Target sequence, an ATP:cob(I)alamin adenosyltransferase from Pseudomonadota: MHIDTRQFPLVWMSASGASNWESEFNKLLLQGERFVLLTREIPARDKESDNASRKQLALWLKVNRDQLKHVCAGSIVVVGSQAIALPLQAVLGPLSKAFGYPIRAVAERHLDAEISSLLKRRLD

Starting binder sequence, a nanobody (VHH): QLQLVESGGGLVQAGGSLRLSCTASGSANLLGWFRQGPGKEREFVAVIIVATGRTYYVDSVKGRFTISRDNAKNTLYLQMNSLKSEDTAVYYCAAIRVDPFLTYYWGKGTRVTVSS

In silico complex, binder last:
């Protein structure tokens, strides 16, 4: 599990690699500046890479949900085809409501527009 | 842990049928099939939303392919009818978990070759 903040306010997450991702996320929460969470589809060779890290991330997100909704402008997963975005909407809608920020799936060609939309959104 | 094991691939003549199976242990929000043809990127074929049973297909397979699930056996199926040469690909069973962001879990794949 690795997060990449070099393009802040874009925060990229990947399932590959080992890092102090919890420490990096905790720093983002303390900074209090708005950001967008981004992920891509997992490469095929990394299918089993880290179920323990996935569980740790899921727990961290649940524990920090109240603080996240104040600074997270939204979460985007970049998908390989817009055709998968529609069935994902049916799953992402309830999840977005539960976490208190937009969670969306978009194809690469729509990514820049979606990032801009999320960063302009008021958190009130 | 999510484990995905595909079977049912093979060689079939154009116009023929195959049924793919996938045993999927563990929890997921969507279960489905993707495929990768020669020299192409992996593409979406069909999914079932686990909570509702609703199904979605890529346009090129609508009316020919049917995705279904046997909950008692934890088995996902893809019935492929009226097969065409462009359906030749490695077919991957996929589980998709959404836990504020999307995670794909893949099987090893099963090869389908459609000869004309």
């Amino acid at each position: 599990m690795h997060i990449d903040t070099r393009q802040f306010p874009l925060v990229w997450m990947s399932a590959s690699g080992a890092s102090n991702w919890e420490s990096e996320f905790n720093k983002l929460l303390l900074q209090g500046e708005r950001f967008v969470l981004l992920t891509r589809e997992i490469p095929a060779r990394d299918k089993e890479s880290d179920n323990a890290s996935r569980k740790q991330l899921a727990l961290w997100l649940k524990v920090n949900r109240d603080q996240l909704k104040h600074v997270c402008a939204g979460s985007i997963v970049v998908v390989g085809s817009q055709a998968i975005a529609l069935p994902l909407q049916a799953v992402l809608g309830p999840l977005s409501k539960a976490f208190g920020y937009p969670i969306r799936a978009v194809a690469e060609r729509h990514l820049d527009a979606e990032i801009s939309s999320l960063l302009k959104r008021r958190l009130d | 842990q999510l484990q995905l094991v595909e079977s049912g691939g093979g060689l079939v003549q154009a116009g023929g049928s195959l049924r793919l199976s996938c045993t999927a242990s563990g929890s997921a929000n969507l279960l489905g099939w993707f495929r990768q043809g020669p020299g192409k990127e992996r593409e979406f074929v069909a999914v079932i939303i686990v909570a509702t049973g609703r199904t979605y297909y890529v346009d090129s397979v609508k009316g020919r392919f049917t995705i279904s699930r046997d909950n008692a056996k934890n088995t996902l199926y893809l019935q492929m009818n009226s097969l065409k040469s462009e359906d030749t690909a490695v077919y991957y069973c996929a589980a998709i978990r959404v836990d504020p962001f999307l995670t794909y879990y893949w099987g090893k794949g099963t090869r389908v070759t459609v000869s004309s």

The site on the target is largely hydrophobic. It includes a helical stretch carrying I84, P87, L88, V91 and L95, a cluster around F25, L37, L57 and L61, and the strand residues T39, S75 and V77, with charged E41 and R54 nearby. Numbering runs sequentially along each chain and follows no antibody scheme; CDR1, CDR2 and CDR3 are the binder's variable loops. Every structure and outcome here reflects a prediction model's reading of the interface, and none is a laboratory measurement.

## Step 1

What happens when the starting binder receives L30I in CDR1 and Y104I in CDR3?

Result: Predicted affinity increases, and both edits are kept. Binder residue 30 trades target P87 for L95 while staying against V91. Binder residue 104 gives up its hydrogen bond to target E41, instead meeting hydrophobic V77 and pairing backbones with I42. The pose also shifts, so neither edit can take the credit alone.

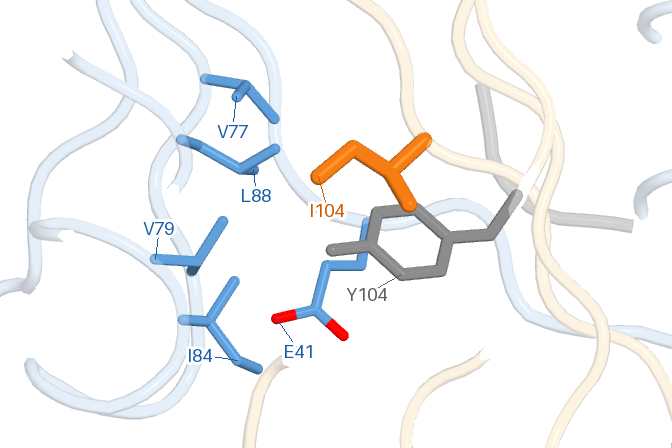
Y104I with target E41, V77, I84 and L88; in close-ups the old side chain is gray, the new one orange and target residues blue. Here and below, any dashes link polar atoms that lie close in one sampled model; a bond that most other predictions lack is treated as absent in the text.

## Step 2

How does the best design so far respond to T55I in CDR2 with Y105F in CDR3?

Result: The predicted effect is positive, and the pair is carried forward. Binder residue 55 has no lasting target contact in either form. Without its hydroxyl, binder residue 105 loses hydrogen bonds to target D50 and R54 and lies against I42 and A44. A nonpolar ring may suit that patch, though the edits are not tested separately.

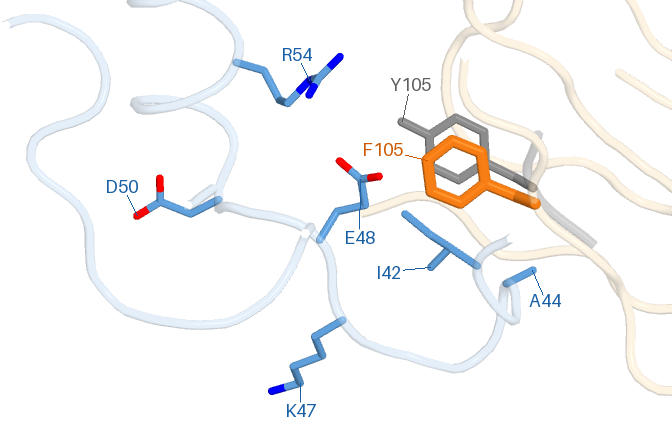
Y105F with target I42, A44, D50 and R54.

## Step 3

What follows from I30L in CDR1 together with P100L in CDR3?

Result: Predicted binding is weaker, so neither edit stays. Binder L30 rests on target V91 and L95, and binder L100 adds target L37 and L68 to the proline's contacts. However, neighboring binder D99 loses its salt bridge to target R65. The leucine may gain contact at the expense of the surrounding loop's fit.

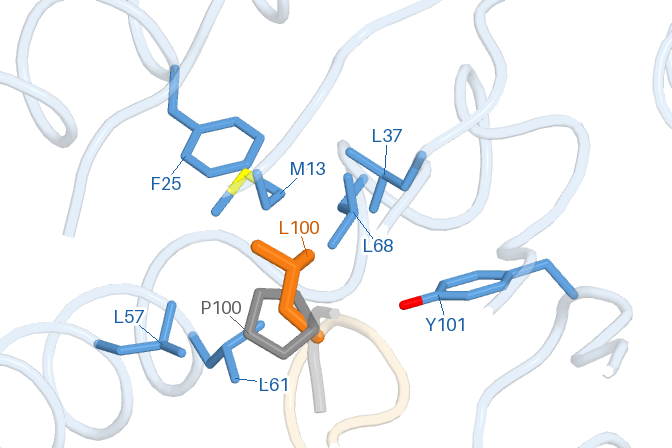
P100L with target F25, L37, L57, L61 and L68.

## Step 4

What is the effect of V47I, on the strand entering CDR2, plus F105L in CDR3?

Result: Predicted affinity decreases sharply, and the pair is dropped. Binder residue 47 still meets target V91, while binder L105 keeps target I42 but no longer reaches A44. The binder's framework also loses contacts with target A83 and V91. The missing ring and the added bulk at 47 could both contribute.

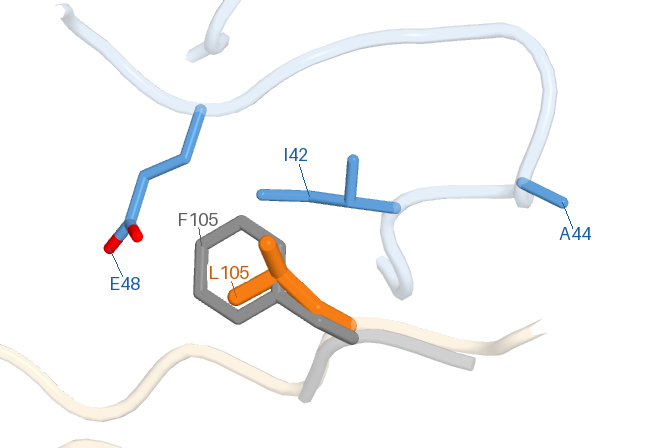
F105L with target I42, A44 and E48.

## Step 5

How does the single CDR1 edit I30V fare?

Result: It is predicted to diminish binding, so I30 stays. The isoleucine brushes target V91, L92 and L95, whereas the shorter valine grazes only V91. The pose shifts, and binder F44 loses its backbone hydrogen bond to target A83. Even light contacts may help position the binder along this helix.

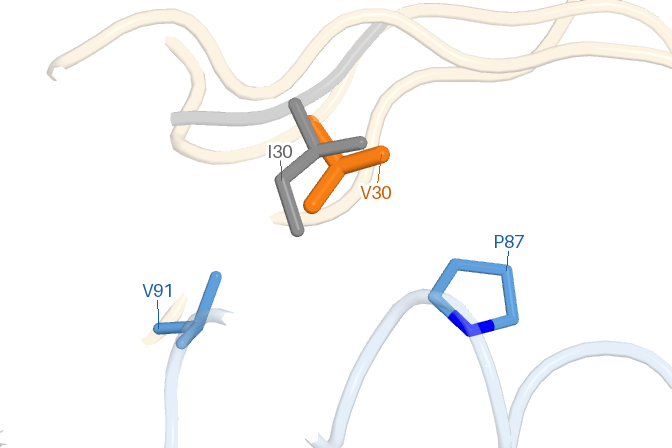
I30V with target P87 and V91, the old binder overlaid on the new pose.

## Step 6

What do D99G and F101M, both in CDR3, do together?

Result: Their predicted effect is negative, and they are set aside. Glycine cannot make the salt bridge from binder D99 to target R65. Binder F101 touches target M1, I3, M13, F25, L37 and T39, of which methionine retains M13 and T39. Either the lost charge pair or the lost aromatic surface could be responsible.

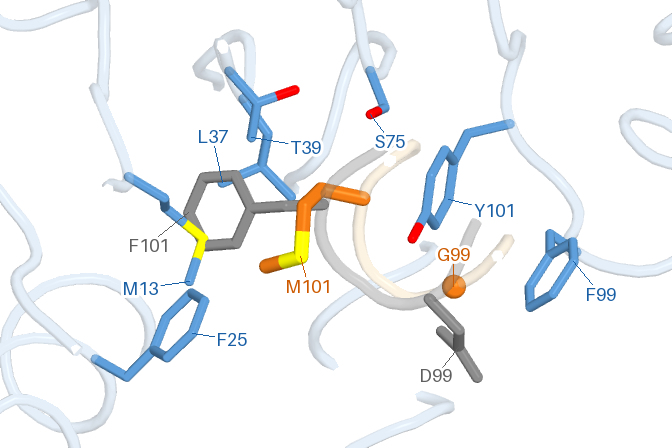
F101M and D99G with target M13, F25, L37, T39 and F99.

## Step 7

What happens with R97S and F105M, on opposite sides of CDR3?

Result: Predicted affinity decreases, leaving the best design so far unchanged. Serine removes a positive charge near target R54, but also the contact that binder R97 makes with it. Binder M105 holds target I42 and loses A44. Any relief from charge repulsion seems too small to offset the lost packing.

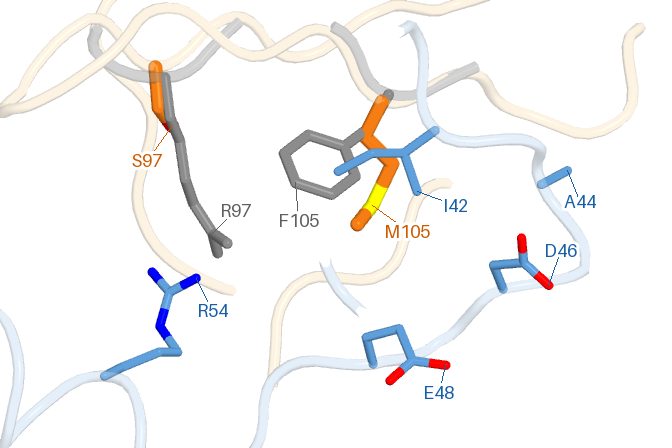
F105M and R97S with target I42, A44 and R54.

## Step 8

How does P100L fare when its partner is another CDR3 edit, F105Y?

Result: Predicted binding is weaker, and both are discarded. Binder L100 reaches further hydrophobic target residues, M13, L37 and L68, and binder Y105 hydrogen-bonds to target R54. Binder D99 switches its salt bridge from target R65 to R54 and leaves target F99. As in step 3, the added contacts may come with a less favorable loop arrangement.

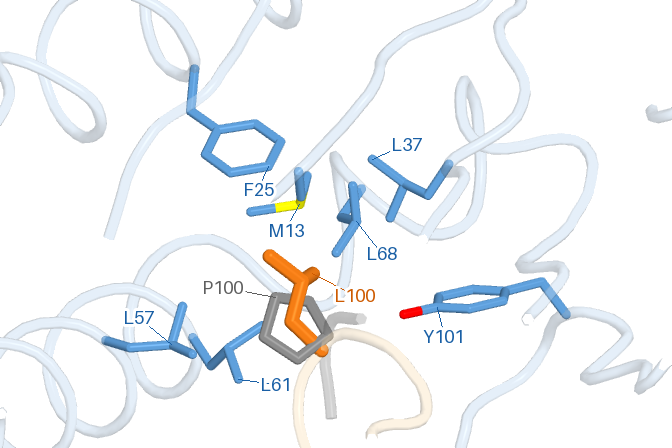
P100L with target M13, F25, L37, L68 and Y101.

## Step 9

What is the effect of Y56R, on the strand leaving CDR2?

Result: The predicted effect is strongly negative, so Y56 remains. Both side chains touch target V91, but arginine brings a charge to a hydrophobic surface that probably prefers the ring. Binder E43 and F44 also lose their contacts with target A83 and V91, and the salt bridge to target R65 disappears.

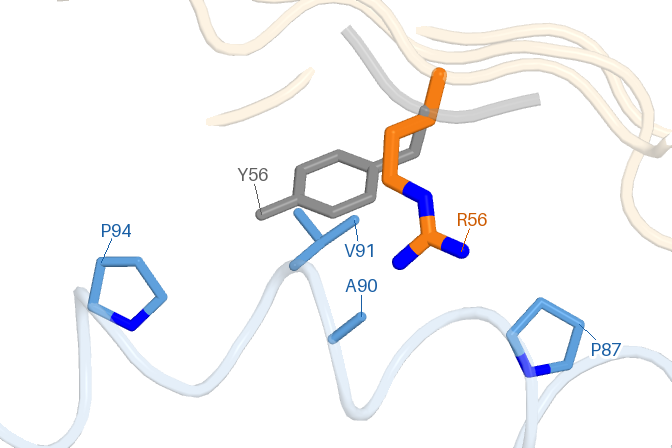
Y56R with target P87, A90, V91 and P94.

## Step 10

What happens when L102Q puts an amide side chain in CDR3?

Result: Predicted affinity is about the same, and L102 is retained. Glutamine preserves the backbone hydrogen bond to target T39 and the contacts with V77, L92 and I103, while its side chain bonds to S75. Binder P100 and F101 lose touch with target F25, so gains and losses may cancel.

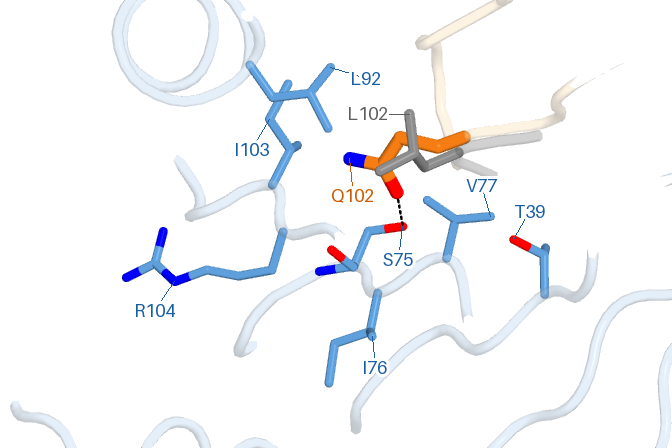
L102Q with target T39, S75, V77, L92 and I103.

## Step 11

How does the design respond to I49V in CDR2 with I104Y in CDR3?

Result: The predicted effect is roughly neutral, and the edits are not adopted. Binder residue 49 moves from grazing target V91 to resting on A90. Binder Y104 leaves target V77, regains the hydrogen bond to E41 and pairs backbones with I42 and A44. The pose is different, suggesting an alternative fit of similar quality.

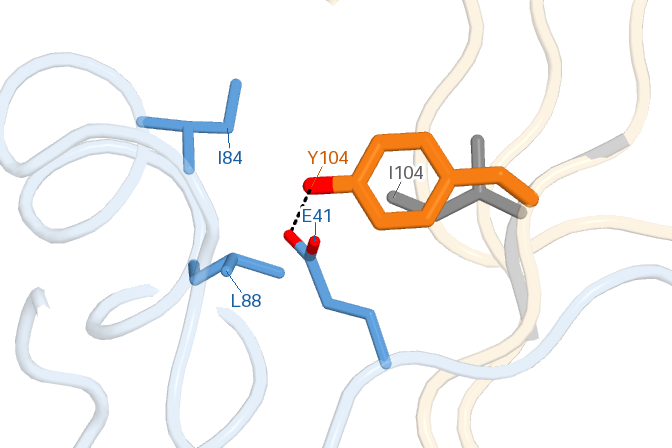
I104Y with target E41, I84 and L88, the old binder overlaid on the new pose.

## Step 12

What follows from the adjacent CDR3 edits F101Q and L102N?

Result: Predicted binding is far weaker, and both are rejected. The variant cannot be placed reliably, so its contacts are unknown. Before the edits, binder F101 fills a hydrophobic cluster including target M13, F25 and L37, and binder L102 lies against target V77 and I103. Two polar amides probably replace that packing poorly.

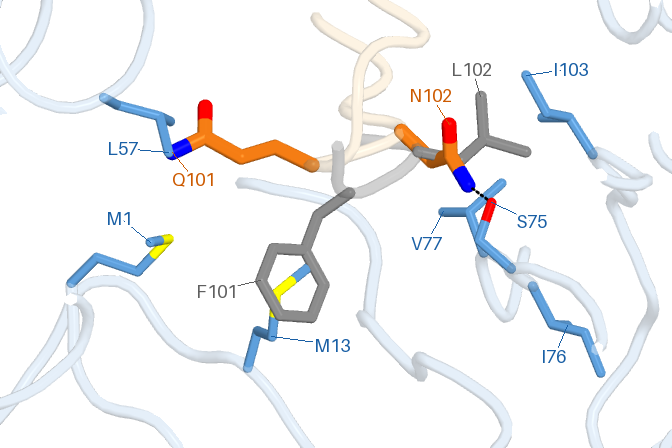
F101Q and L102N with target M13, S75, V77 and I103.

## Step 13

What does P100V do alongside F105Y in CDR3?

Result: The pair is predicted to diminish binding and is not kept. Valine retains the proline's contacts and adds target L68, while tyrosine bonds to target R54 and trades A44 for K47. Binder D99 again leaves target R65 and F99. Proline's constraint on the backbone may matter more than extra contact, although F105Y could share the blame.

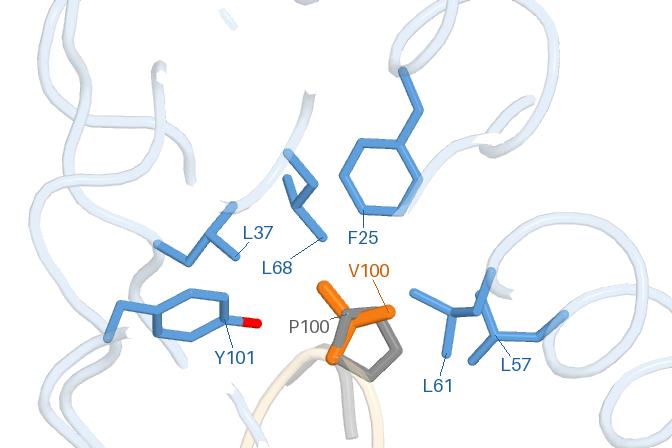
P100V with target F25, L57, L61, L68 and Y101.

## Step 14

How does the single CDR3 edit L102D fare?

Result: Predicted affinity decreases greatly, so the edit is dropped. No dependable pose emerges for the variant. Leucine sits among target V77, L92 and I103, where burying a negative charge would probably be costly even with target R104 nearby. The tolerance for glutamine suggests that polarity alone is not the problem.

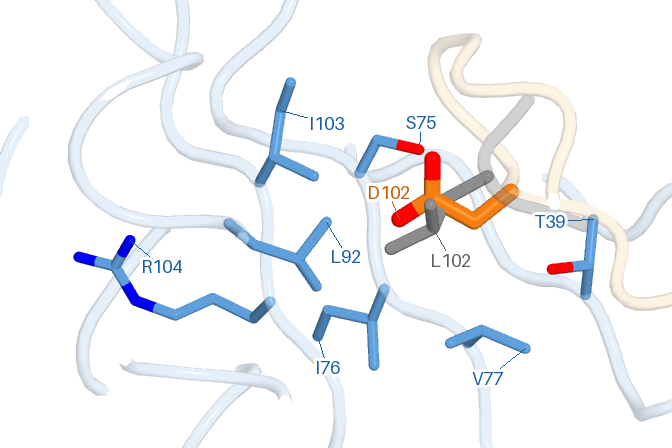
L102D with target S75, V77, L92, I103 and R104, the variant overlaid on the earlier design's pose.

## Step 15

What does V47I, just before CDR2, do on its own?

Result: Its predicted effect is negative, and V47 stays. The side chain moves from target V91 to P87 as the binder takes a different pose. There may be little room for an additional carbon against this helix, which would also fit step 4.

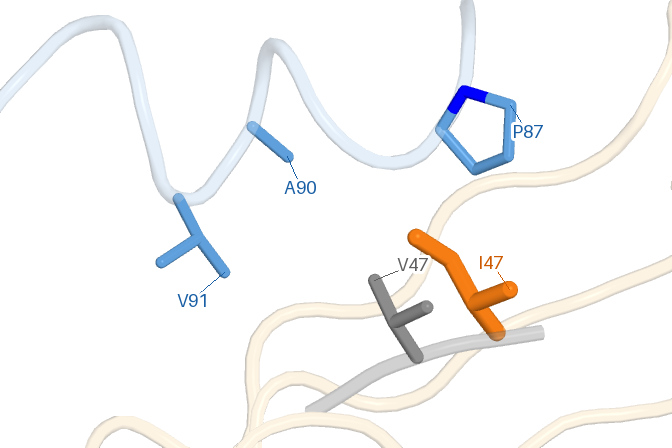
V47I with target P87, A90 and V91.

## Step 16

What happens when P100I accompanies F105Y in CDR3?

Result: Predicted binding is much weaker, and neither edit survives. Binder I100 gains target M13 but loses F25 and the backbone hydrogen bond to target Y101. Binder Y105 keeps target A44 but loses I42, and the pose shifts. Since steps 8 and 13 also include F105Y, the larger drop points to isoleucine, whose branched bulk may distort the loop.

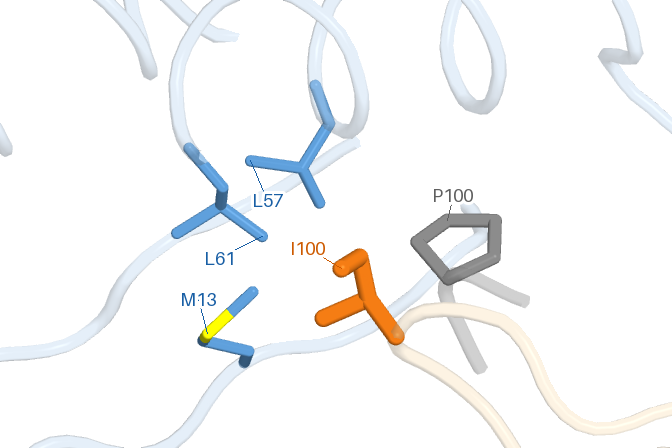
P100I with target M13, L57 and L61, the old binder overlaid on the new pose.

## Step 17

What is the effect of P100G with F101L in the middle of CDR3?

Result: They are predicted to diminish binding severely and are discarded. Glycine only skims the target helix around L57 and L61, and the backbone bond to target Y101 is gone. Binder L101 finds some new neighbors in a shifted pose but loses target I3, M13, F25 and L37. A more flexible loop with neither ring probably fills this cluster poorly.

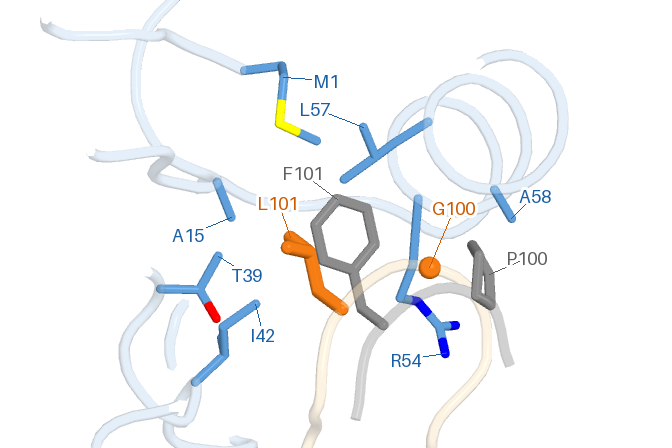
F101L and P100G with target M1, T39, I42 and L57, the old binder overlaid on the new pose.

## Step 18

How does the design respond to L102T in CDR3?

Result: The edit is predicted to boost binding and is carried forward. Threonine keeps the backbone hydrogen bonds to target T39 and S75 and adds a side-chain bond to S75. It still touches target V77 and I103, though no longer L92 or R104. Its hydroxyl and methyl groups seem to match this partly polar spot, with less flexibility than glutamine.

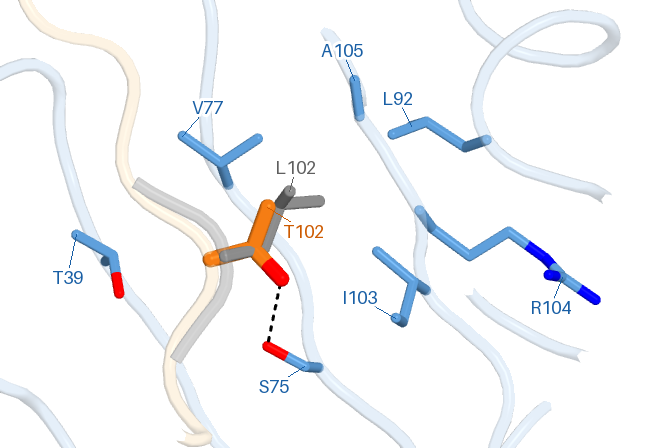
L102T with target T39, S75, V77 and I103.

## Step 19

What follows from I96Y at the base of CDR3?

Result: Predicted affinity is essentially unchanged, and I96 is retained. Isoleucine contacts target L88, whereas tyrosine meets I84 in a different pose. One hydrophobic contact may simply substitute for another.

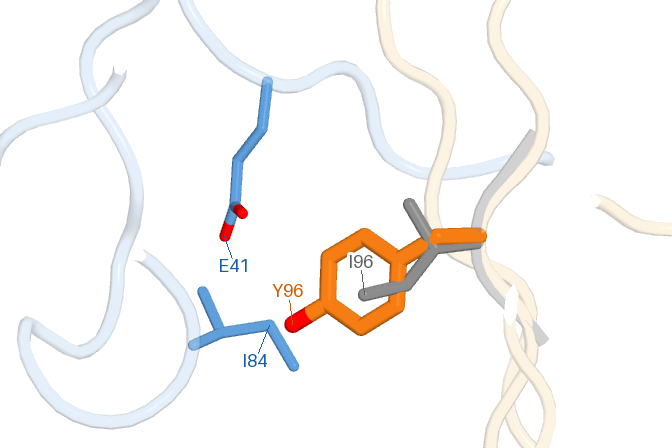
I96Y with target E41 and I84, the old binder overlaid on the new pose.

## The best design and what the target favors

The best design overall comes from step 18 and carries L30I, T55I, L102T, Y104I and Y105F. Its predicted binding is far stronger than that of the starting binder, and its interface is modelled with confidence.

Final sequence: QLQLVESGGGLVQAGGSLRLSCTASGSANILGWFRQGPGKEREFVAVIIVATGRIYYVDSVKGRFTISRDNAKNTLYLQMNSLKSEDTAVYYCAAIRVDPFTTIFWGKGTRVTVSS

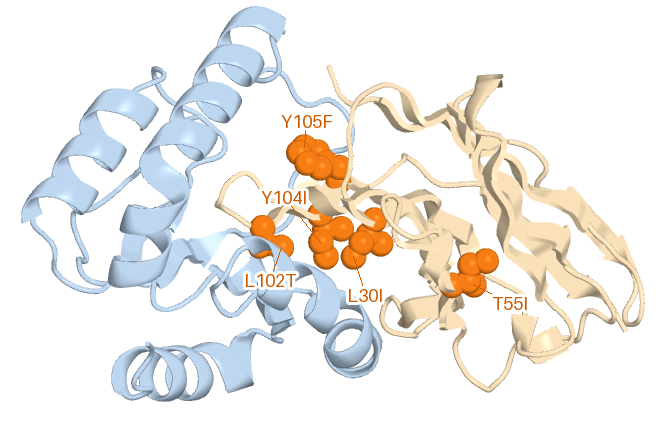
The whole final complex, with the target pale blue, the binder pale orange and side chains that differ from the start as orange spheres.

The predictions favor an interface built around CDR3. Binder P100 and F101 supply a rigid turn and an aromatic ring to the target's hydrophobic cluster around M13, F25, L37 and L61. At binder position 102, they favor small, neutral threonine, which can bond to target S75 while touching V77. Binder I104 and F105 lie along the target loop at I42, although tyrosine at 104 is tolerated alongside I49V. The preferences at 100, 101, 104 and 105 come from paired edits and are therefore less certain.

Against the target helix around V91, the predictions favor hydrophobic side chains of particular sizes: binder I30, V47 and aromatic Y56, with framework F44 beside them. They argue against arginine at 56, aspartate at 102, shortening 30, enlarging 47, and replacing the rings at 100, 101 or 105. Extra contact at one position is not enough in these models when the neighboring loop or framework loses its fit.